# Shaping a minibinder to the strands and loops of a DUF2808 domain

The surface in question is a patch of beta strands bordered by loops, on a DUF2808 domain-containing protein from Tolypothrix. An 80-residue minibinder covers it, laying a helix across one part and pairing a strand with another.

Target sequence: MITPSPTLSPTAGTRTAYFTQPPSLLKASTTYNRVSEPGAVYYFTINLPENAGEPLQKITIQQREGLEYIRFQLDKSIAFEGTESQEGQKLELKDISSDQKTQTVSIAFNPPVSPGKKITIGLQARQNPQFDGVYLFGVTAFPQGEKSHSQFLGFGRLHFYRRN

Starting binder: QPPDYSNFTEADRDRFLDLANKLREEFSERERARYLEEMRQIARRNKAPPSPIQLPRLVDSDGRQISPTLYMSGNGVELQ

In silico complex, binder last:
């Protein structure tokens, strides 16, 4: 039997990581759904399946629809295992930042989240929007790696209502 | 069952994955048709093994989801 030398991949260091089984967005909700309320938390729950193939390094949440842009208090925003009603272990963040030009919040984990977990991101809003209606947030997951192919998980839909 | 890209070249897999992301977030029927047609061509030329691809689109505060399934194979792709 010929034993080859350890084969360096012809594309060593250039393979693009991707989720073999993509994560899924399970729920998007808010603690208060009335216009202009301060202090609401918008929760986004994501399942990272056991067979995802890669740890989750980063989530982005971009406001894609709505009559006004919602601003978040990033220093009060959190991530944890479980759901908003059954909060588990808090997740350590490498970074949490926002880009006002694209209305995008980026949440990076350290360590990256291991497959087989349900996690929730809670974004603390400064104030609910003053205009009632539907607000859509696009959620994208990034696998670990210098070079990775992200996965768009869909839109979280929040509806804000006028006060009675 | 996860999507099966084992027959794809790396370049074709990366392009297919990019198109799937675009298809998931695109509202224009014309653009969706264009992305889907290129995905069909990629699946055919790579002789894709049969497997499903979930297309998550919308999740609300009650946890209701719209997640249609695309089915790929060596014959192309089909929306289920």
């Amino acid at each position: 039997m010929i034993t080859p030398s350890p084969t360096l991949s012809p594309t060593a260091g250039t393979r693009t990581a991707y989720f073999t089984q993509p994560p899924s967005l399970l729920k998007a909700s808010t603690t208060y759904n009335r216009v202009s309320e301060p202090g609401a938390v918008y929760y986004f729950t994501i399942n990272l399946p056991e067979n995802a193939g890669e740890p989750l390094q980063k989530i982005t949440i971009q406001q894609r629809e709505g009559l006004e842009y919602i601003r978040f208090q990033l220093d009060k925003s959190i991530a944890f295992e479980g759901t908003e009603s059954q909060e588990g272990q808090k997740l350590e963040l490498k970074d949490i930042s926002s880009d006002q030009k694209t209305q995008t919040v980026s949440i990076a984990f350290n360590p990256p989240v291991s497959p087989g977990k349900k996690i929730t991101i809670g974004l603390q809003a400064r104030q609910n929007p003053q205009f009632d209606g539907v607000y859509l947030f696009g959620v994208t997951a990034f696998p670990q790696g210098e070079k990775s192919h992200s996965q768009f998980l869909g839109f979280g839909r929040l509806h804000f209502y006028r006060r009675n | 069952q996860p999507p099966d890209y084992s027959n794809f070249t790396e370049a074709d897999r990366d392009r297919f994955l990019d198109l799937a992301n675009k298809l998931r977030e695109e509202f224009s029927e014309r653009e969706r048709a264009r992305y889907l047609e290129e995905m069909r061509q990629i699946a055919r030329r790579n002789k894709a093994p049969p497997s499903p691809i979930q297309l998550p689109r919308l999740v609300d505060s009650d946890g209701r989801q719209i997640s249609p399934t695309l089915y790929m194979s060596g014959n192309g792709v089909e929306l289920q």

The structures and binding effects here are all computed and would need confirming by experiment. Each variant is built on, and compared with, the template: the best design up to that point.

## The helix and the target's loops

The first variant combines Arg13 to Glu with Asn21 to Trp, and its predicted affinity drops sharply. In the template, the binder's Arg13 rests against target Tyr18, near the like charge of Arg15. Asn21 hydrogen-bonds to the target backbone at Ser150 and Phe152 and touches Gln151. The variant has no reliable bound structure. Tryptophan seems a poor substitute for a small amide, but either mutation could be responsible.

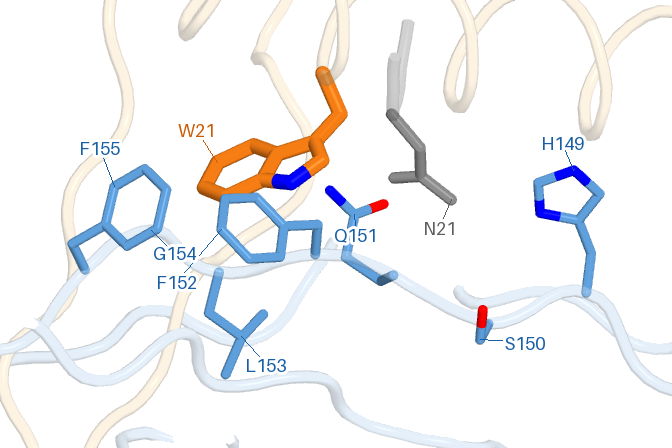
Asn21 to Trp, overlaid on the template's pose near target Ser150, Gln151 and Phe152, with the old side chain gray, the new one orange and target residues blue. The close-ups each come from a single predicted structure, whose polar contacts are dashed; some don't hold up in repeat predictions, and the text doesn't count them.

Glu10 to Lys is a major predicted setback. The binder's glutamate lies against target Arg15 and hydrogen-bonds to the backbone of Thr16. With lysine, the binder cannot be placed with confidence. A positive charge is probably unwelcome beside Arg15.

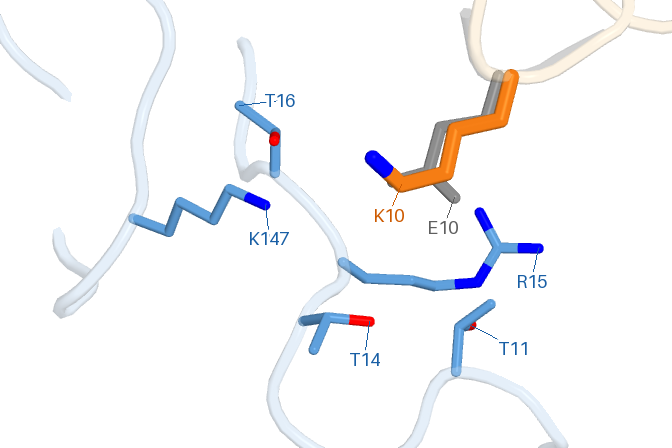
Glu10 to Lys, overlaid on the template's pose near target Arg15, Thr16 and Lys147.

Introduced alone, Arg13 to His is modelled as much worse for binding. It should ease the repulsion from target Arg15, yet no dependable complex emerges. Arginine's long, flexible chain may fit against Tyr18 in a way that a short ring cannot.

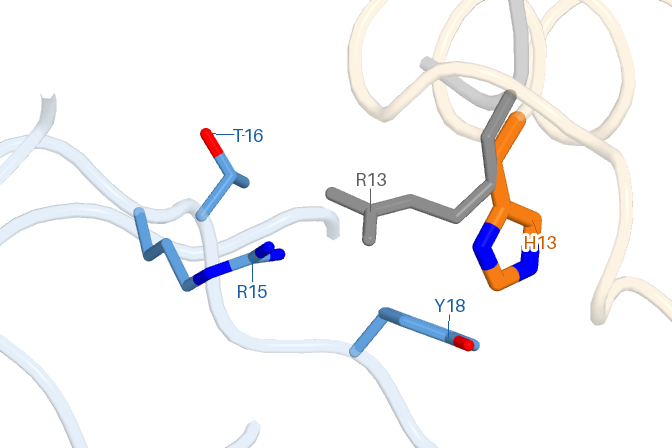
Arg13 to His, overlaid on the template's pose beside target Arg15, Thr16 and Tyr18.

## The edges of the interface

Pro2 to Val is expected to leave the complex about as strong as before. Both side chains touch target Gln21 from the binder's N-terminal loop, so this contact apparently does not need proline's ring.

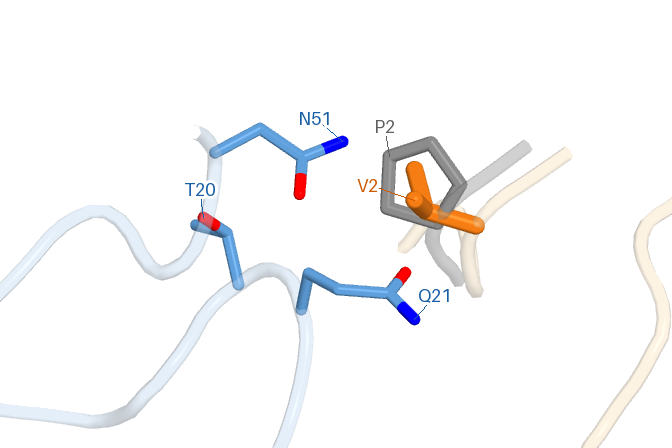
Pro2 to Val, with target Thr20, Gln21 and Asn51.

With Ser61 to Asp, the binder is predicted to hold the target about equally well. Either residue touches target Ser29 and forms a backbone-to-backbone hydrogen bond with Ala28. That bond needs no particular side chain, which may explain the tolerance. The template keeps both Pro2 and Ser61.

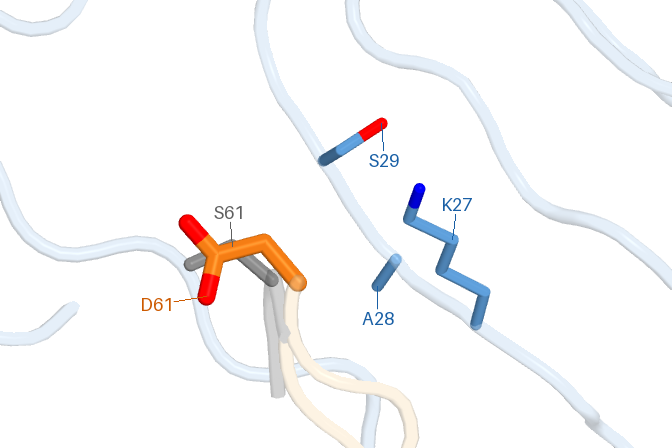
Ser61 to Asp, with target Lys27, Ala28 and Ser29.

## The binder's strands

The next variant pairs Ala20 to Gln with Leu58 to Glu, and its predicted affinity rises substantially. Binder position 20 has no lasting contact with the target in either form. On the first strand, Leu58 lies against target Arg157, and glutamate keeps that contact while adding a salt bridge.

Elsewhere, the binder's Arg24 gains hydrogen bonds to the backbone of target Phe152 and Leu153 and settles against Leu153. Binder Tyr5 and Pro56 lose their contacts with Tyr18 and Leu153, and Glu25 loses its salt bridge to Arg64. The new charge pair is a tempting explanation, but neither mutation is tested alone. Both enter the template.

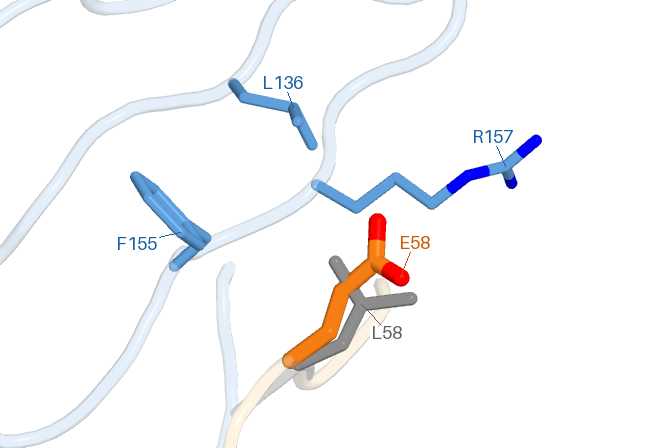
Leu58 to Glu, with target Leu136, Phe155 and Arg157.

On the second strand, Gln65 to Glu is a large computed setback. Glutamine hydrogen-bonds to the backbone of target Leu25, whereas glutamate makes no consistent contact. An amide can donate a hydrogen bond and a carboxylate cannot, which likely matters here. Binder Arg24 also lets go of Leu153, although Glu25 regains its bridge to Arg64.

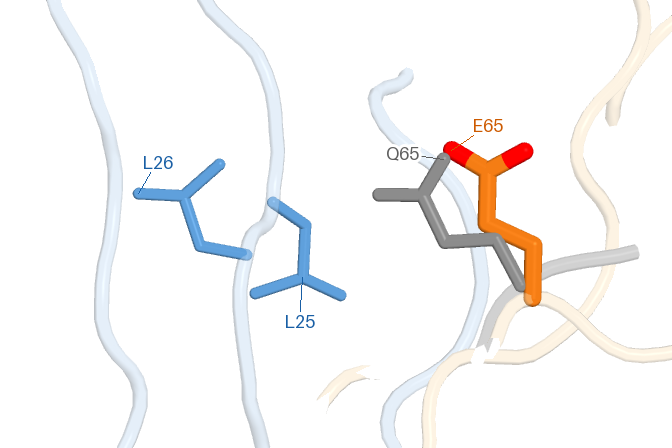
Gln65 to Glu, with target Leu25 and Leu26.

## Around target Tyr18 and Phe155

Introduced into the helix, Arg13 to Tyr is predicted to hurt binding badly. Arginine still leans on target Tyr18 in the template, and a second tyrosine might seem a natural partner, but the variant has no trustworthy pose. Together with histidine, it suggests that a rigid ring cannot stand in for arginine here.

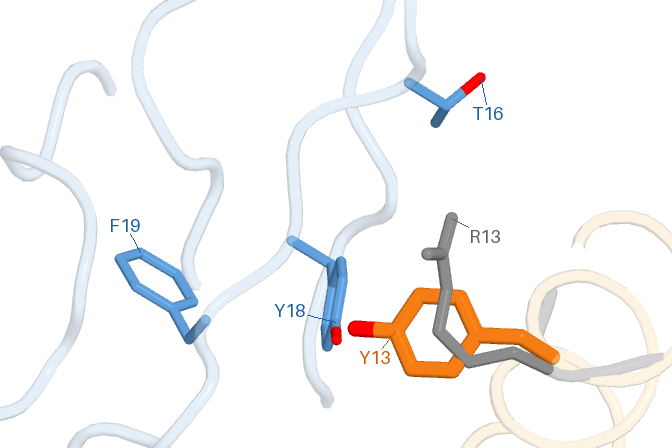
Arg13 to Tyr, overlaid on the template's pose near target Thr16, Tyr18 and Phe19.

Arg57 to Asp is expected to weaken the complex greatly. The binder's arginine pairs with target Phe155 through the backbone, and with aspartate the binding mode becomes uncertain. A backbone bond alone does not explain this, though aspartate's poor tendency to form strands could disturb the pairing.

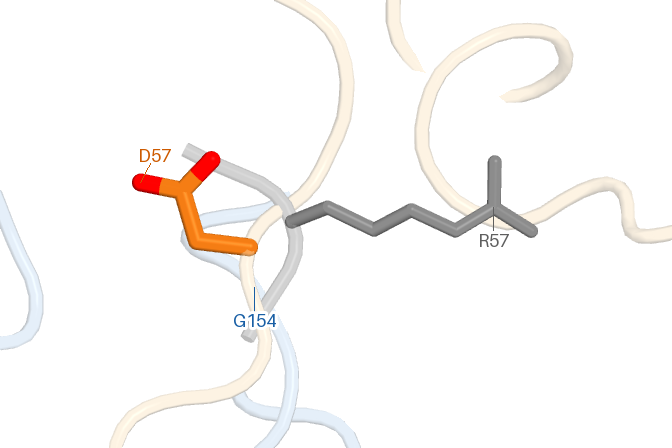
Arg57 to Asp, with target Gly154.

The Glu10 to Thr variant binds far worse in the model. The binder's glutamate only grazes target Arg15 and Thr16 in this template, and threonine makes no persistent contact. So small a change hardly accounts for the drop. Since lysine also fares badly, the negative charge near Arg15 may be what counts.

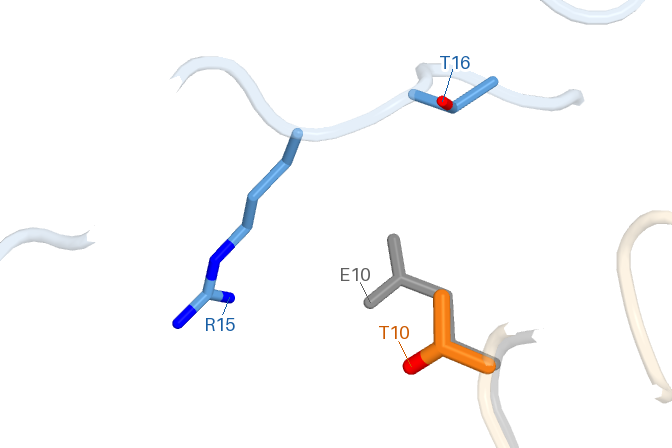
Glu10 to Thr, with target Arg15 and Thr16.

With Val59 to Gln, predicted affinity falls steeply. The binder's valine nestles against target Leu25, Leu26 and Lys27 while its backbone bonds to Phe155 and Arg157. The glutamine variant finds no convincing placement. A longer, polar side chain probably suits this largely nonpolar spot less well than compact, strand-favoring valine.

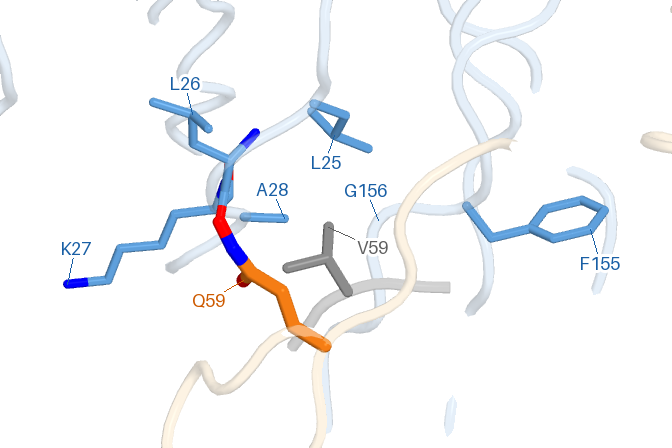
Val59 to Gln, with target Leu25, Leu26, Lys27 and Phe155.

Leu17 to Ala together with Glu58 to Met amounts to a severe predicted setback. Alanine still touches target Tyr18 and His149, as leucine does, but methionine loses all steady contact with Arg157, including the salt bridge.

The binder also moves. Its Arg57 unpairs from target Phe155, and Arg24 loses its bond to Phe152 and its contact with Leu153. New links, including salt bridges from binder Glu10 to Lys147 and Glu25 to Arg64, do not compensate. The smaller side chain, the missing charge or both could be the cause.

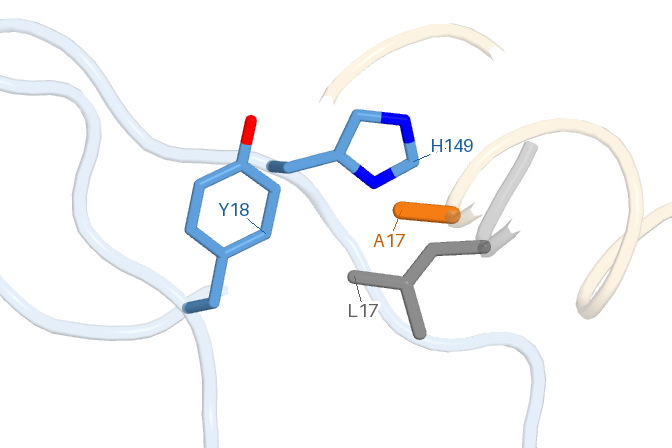
Leu17 to Ala, with target Tyr18 and His149.

## The N-terminal loop, the Phe152 face and the strands

Pro2 to Leu is a neutral change for predicted binding. The binder's proline now just brushes target Thr20, Gln21 and Asn51, while leucine rests against Gln21. As with valine, this peripheral contact seems to matter little, and proline stays.

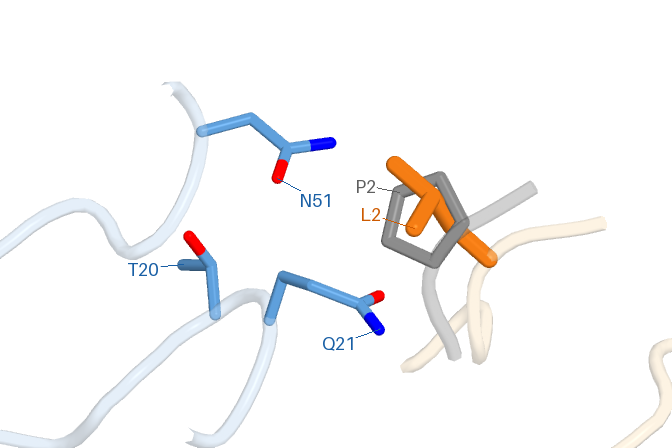
Pro2 to Leu, with target Thr20, Gln21 and Asn51.

Glu25 to Leu is expected to make the complex much weaker. Both side chains lie against target Phe152, and binder Tyr5 even recovers its contact with Tyr18, so the contacts offer no clear explanation. Glutamate's attraction to nearby Arg64 may help, although this template lacks that salt bridge.

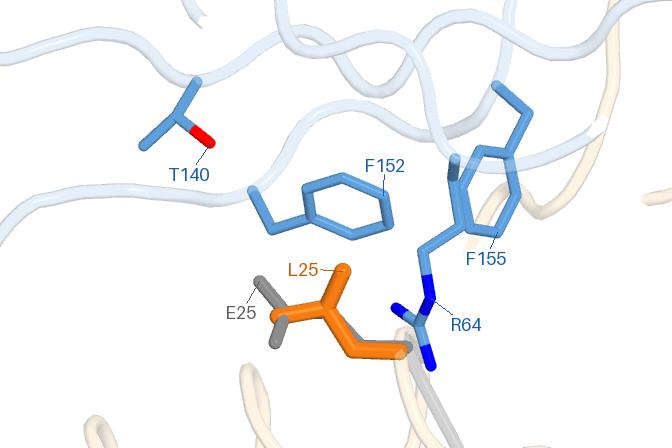
Glu25 to Leu, with target Arg64, Phe152 and Phe155.

The Val59 to Ala variant is predicted to bind far less well. Alanine keeps the backbone bonds to target Phe155 and Arg157 and still touches Leu25 and Lys27, but no longer reaches Leu26. Contacts gained by binder Pro2, Tyr5 and Glu25 do not make up the difference. Taken with glutamine, this suggests that the site needs nonpolar bulk of about valine's size.

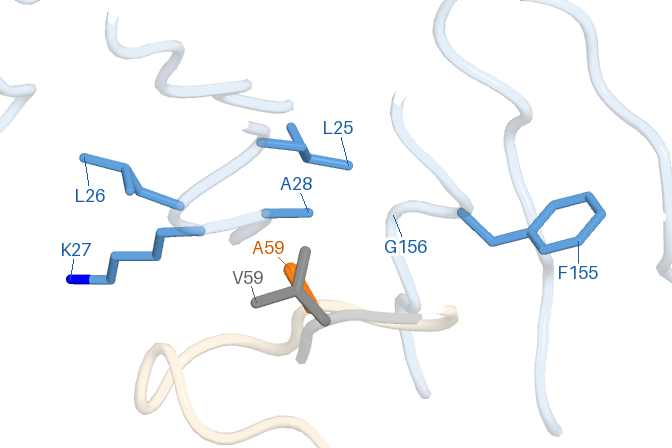
Val59 to Ala, with target Leu25, Leu26, Lys27 and Phe155.

With Pro68 to Glu, computed affinity increases, and the mutation joins the template. Neither residue has a sustained contact with the target, so the interface does not explain the gain. Removing proline might help the binder's second strand hold its shape.

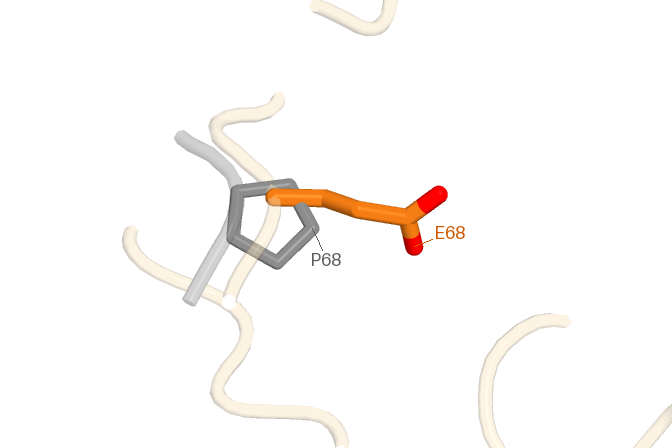
Pro68 to Glu, with no target residue close enough to be drawn.

Arg24 to Gln is a predicted improvement and is also carried forward. The binder's arginine touches target Phe152 and Leu153 and hydrogen-bonds to the backbone of both. Glutamine keeps only the interactions with Phe152, so the gain is not a matter of added contacts. A shorter, neutral side chain may be easier to accommodate on a target face that carries arginines of its own.

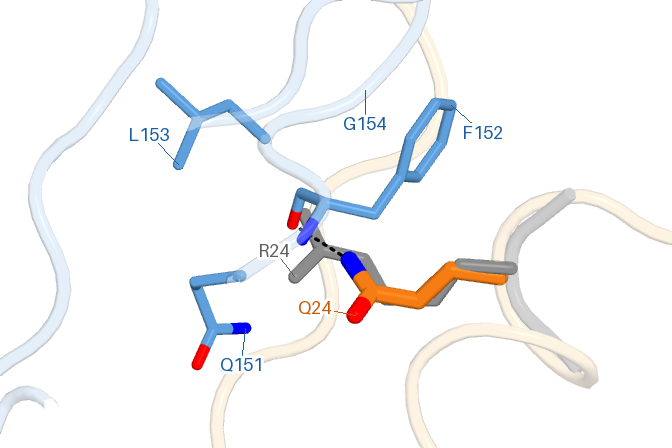
Arg24 to Gln, with target Gln151, Phe152, Leu153 and Gly154.

## The assembled interface

The best design overall carries Ala20 to Gln, Arg24 to Gln, Leu58 to Glu and Pro68 to Glu. It is predicted to bind far better than the starting binder, with a confidently modelled interface.

Final binder: QPPDYSNFTEADRDRFLDLQNKLQEEFSERERARYLEEMRQIARRNKAPPSPIQLPREVDSDGRQISETLYMSGNGVELQ

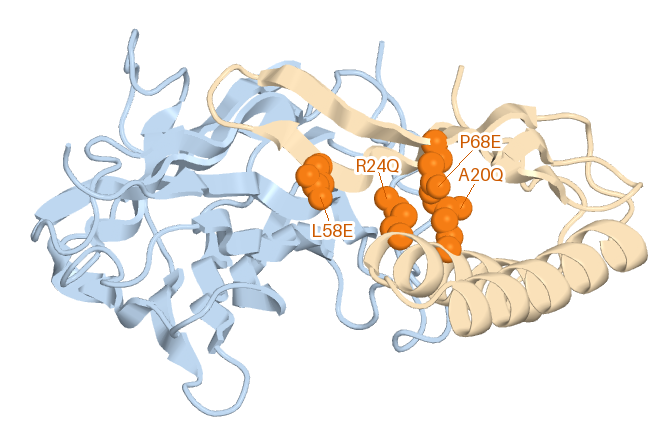
The whole final complex, with the target pale blue, the binder pale orange and side chains that differ from the start as orange spheres.

## What this target wants

The predictions favor a binder strand paired with target Phe155 and Arg157, with arginine retained at binder position 57 and compact, nonpolar Val59 against target Leu25 to Lys27. Glu58 supplies a salt bridge to Arg157, though its benefit is seen only alongside Gln20. Position 65 favors an amide that can bond to the backbone of target Leu25.

Along the binder's helix, they favor acidic Glu10 and Glu25 near target Arg15 and Arg64, long Arg13 against Tyr18, and neutral Gln24 at Phe152. Leu17 and Asn21 look worth keeping, although each is changed only as part of a pair. Away from the target, glutamate is preferred to proline at position 68, while positions 2 and 61 tolerate the substitutions tried.

The modelled results argue against rings at binder position 13, removing the acid at 10 or 25, placing an acid at 57 or 65, and making position 59 smaller or polar.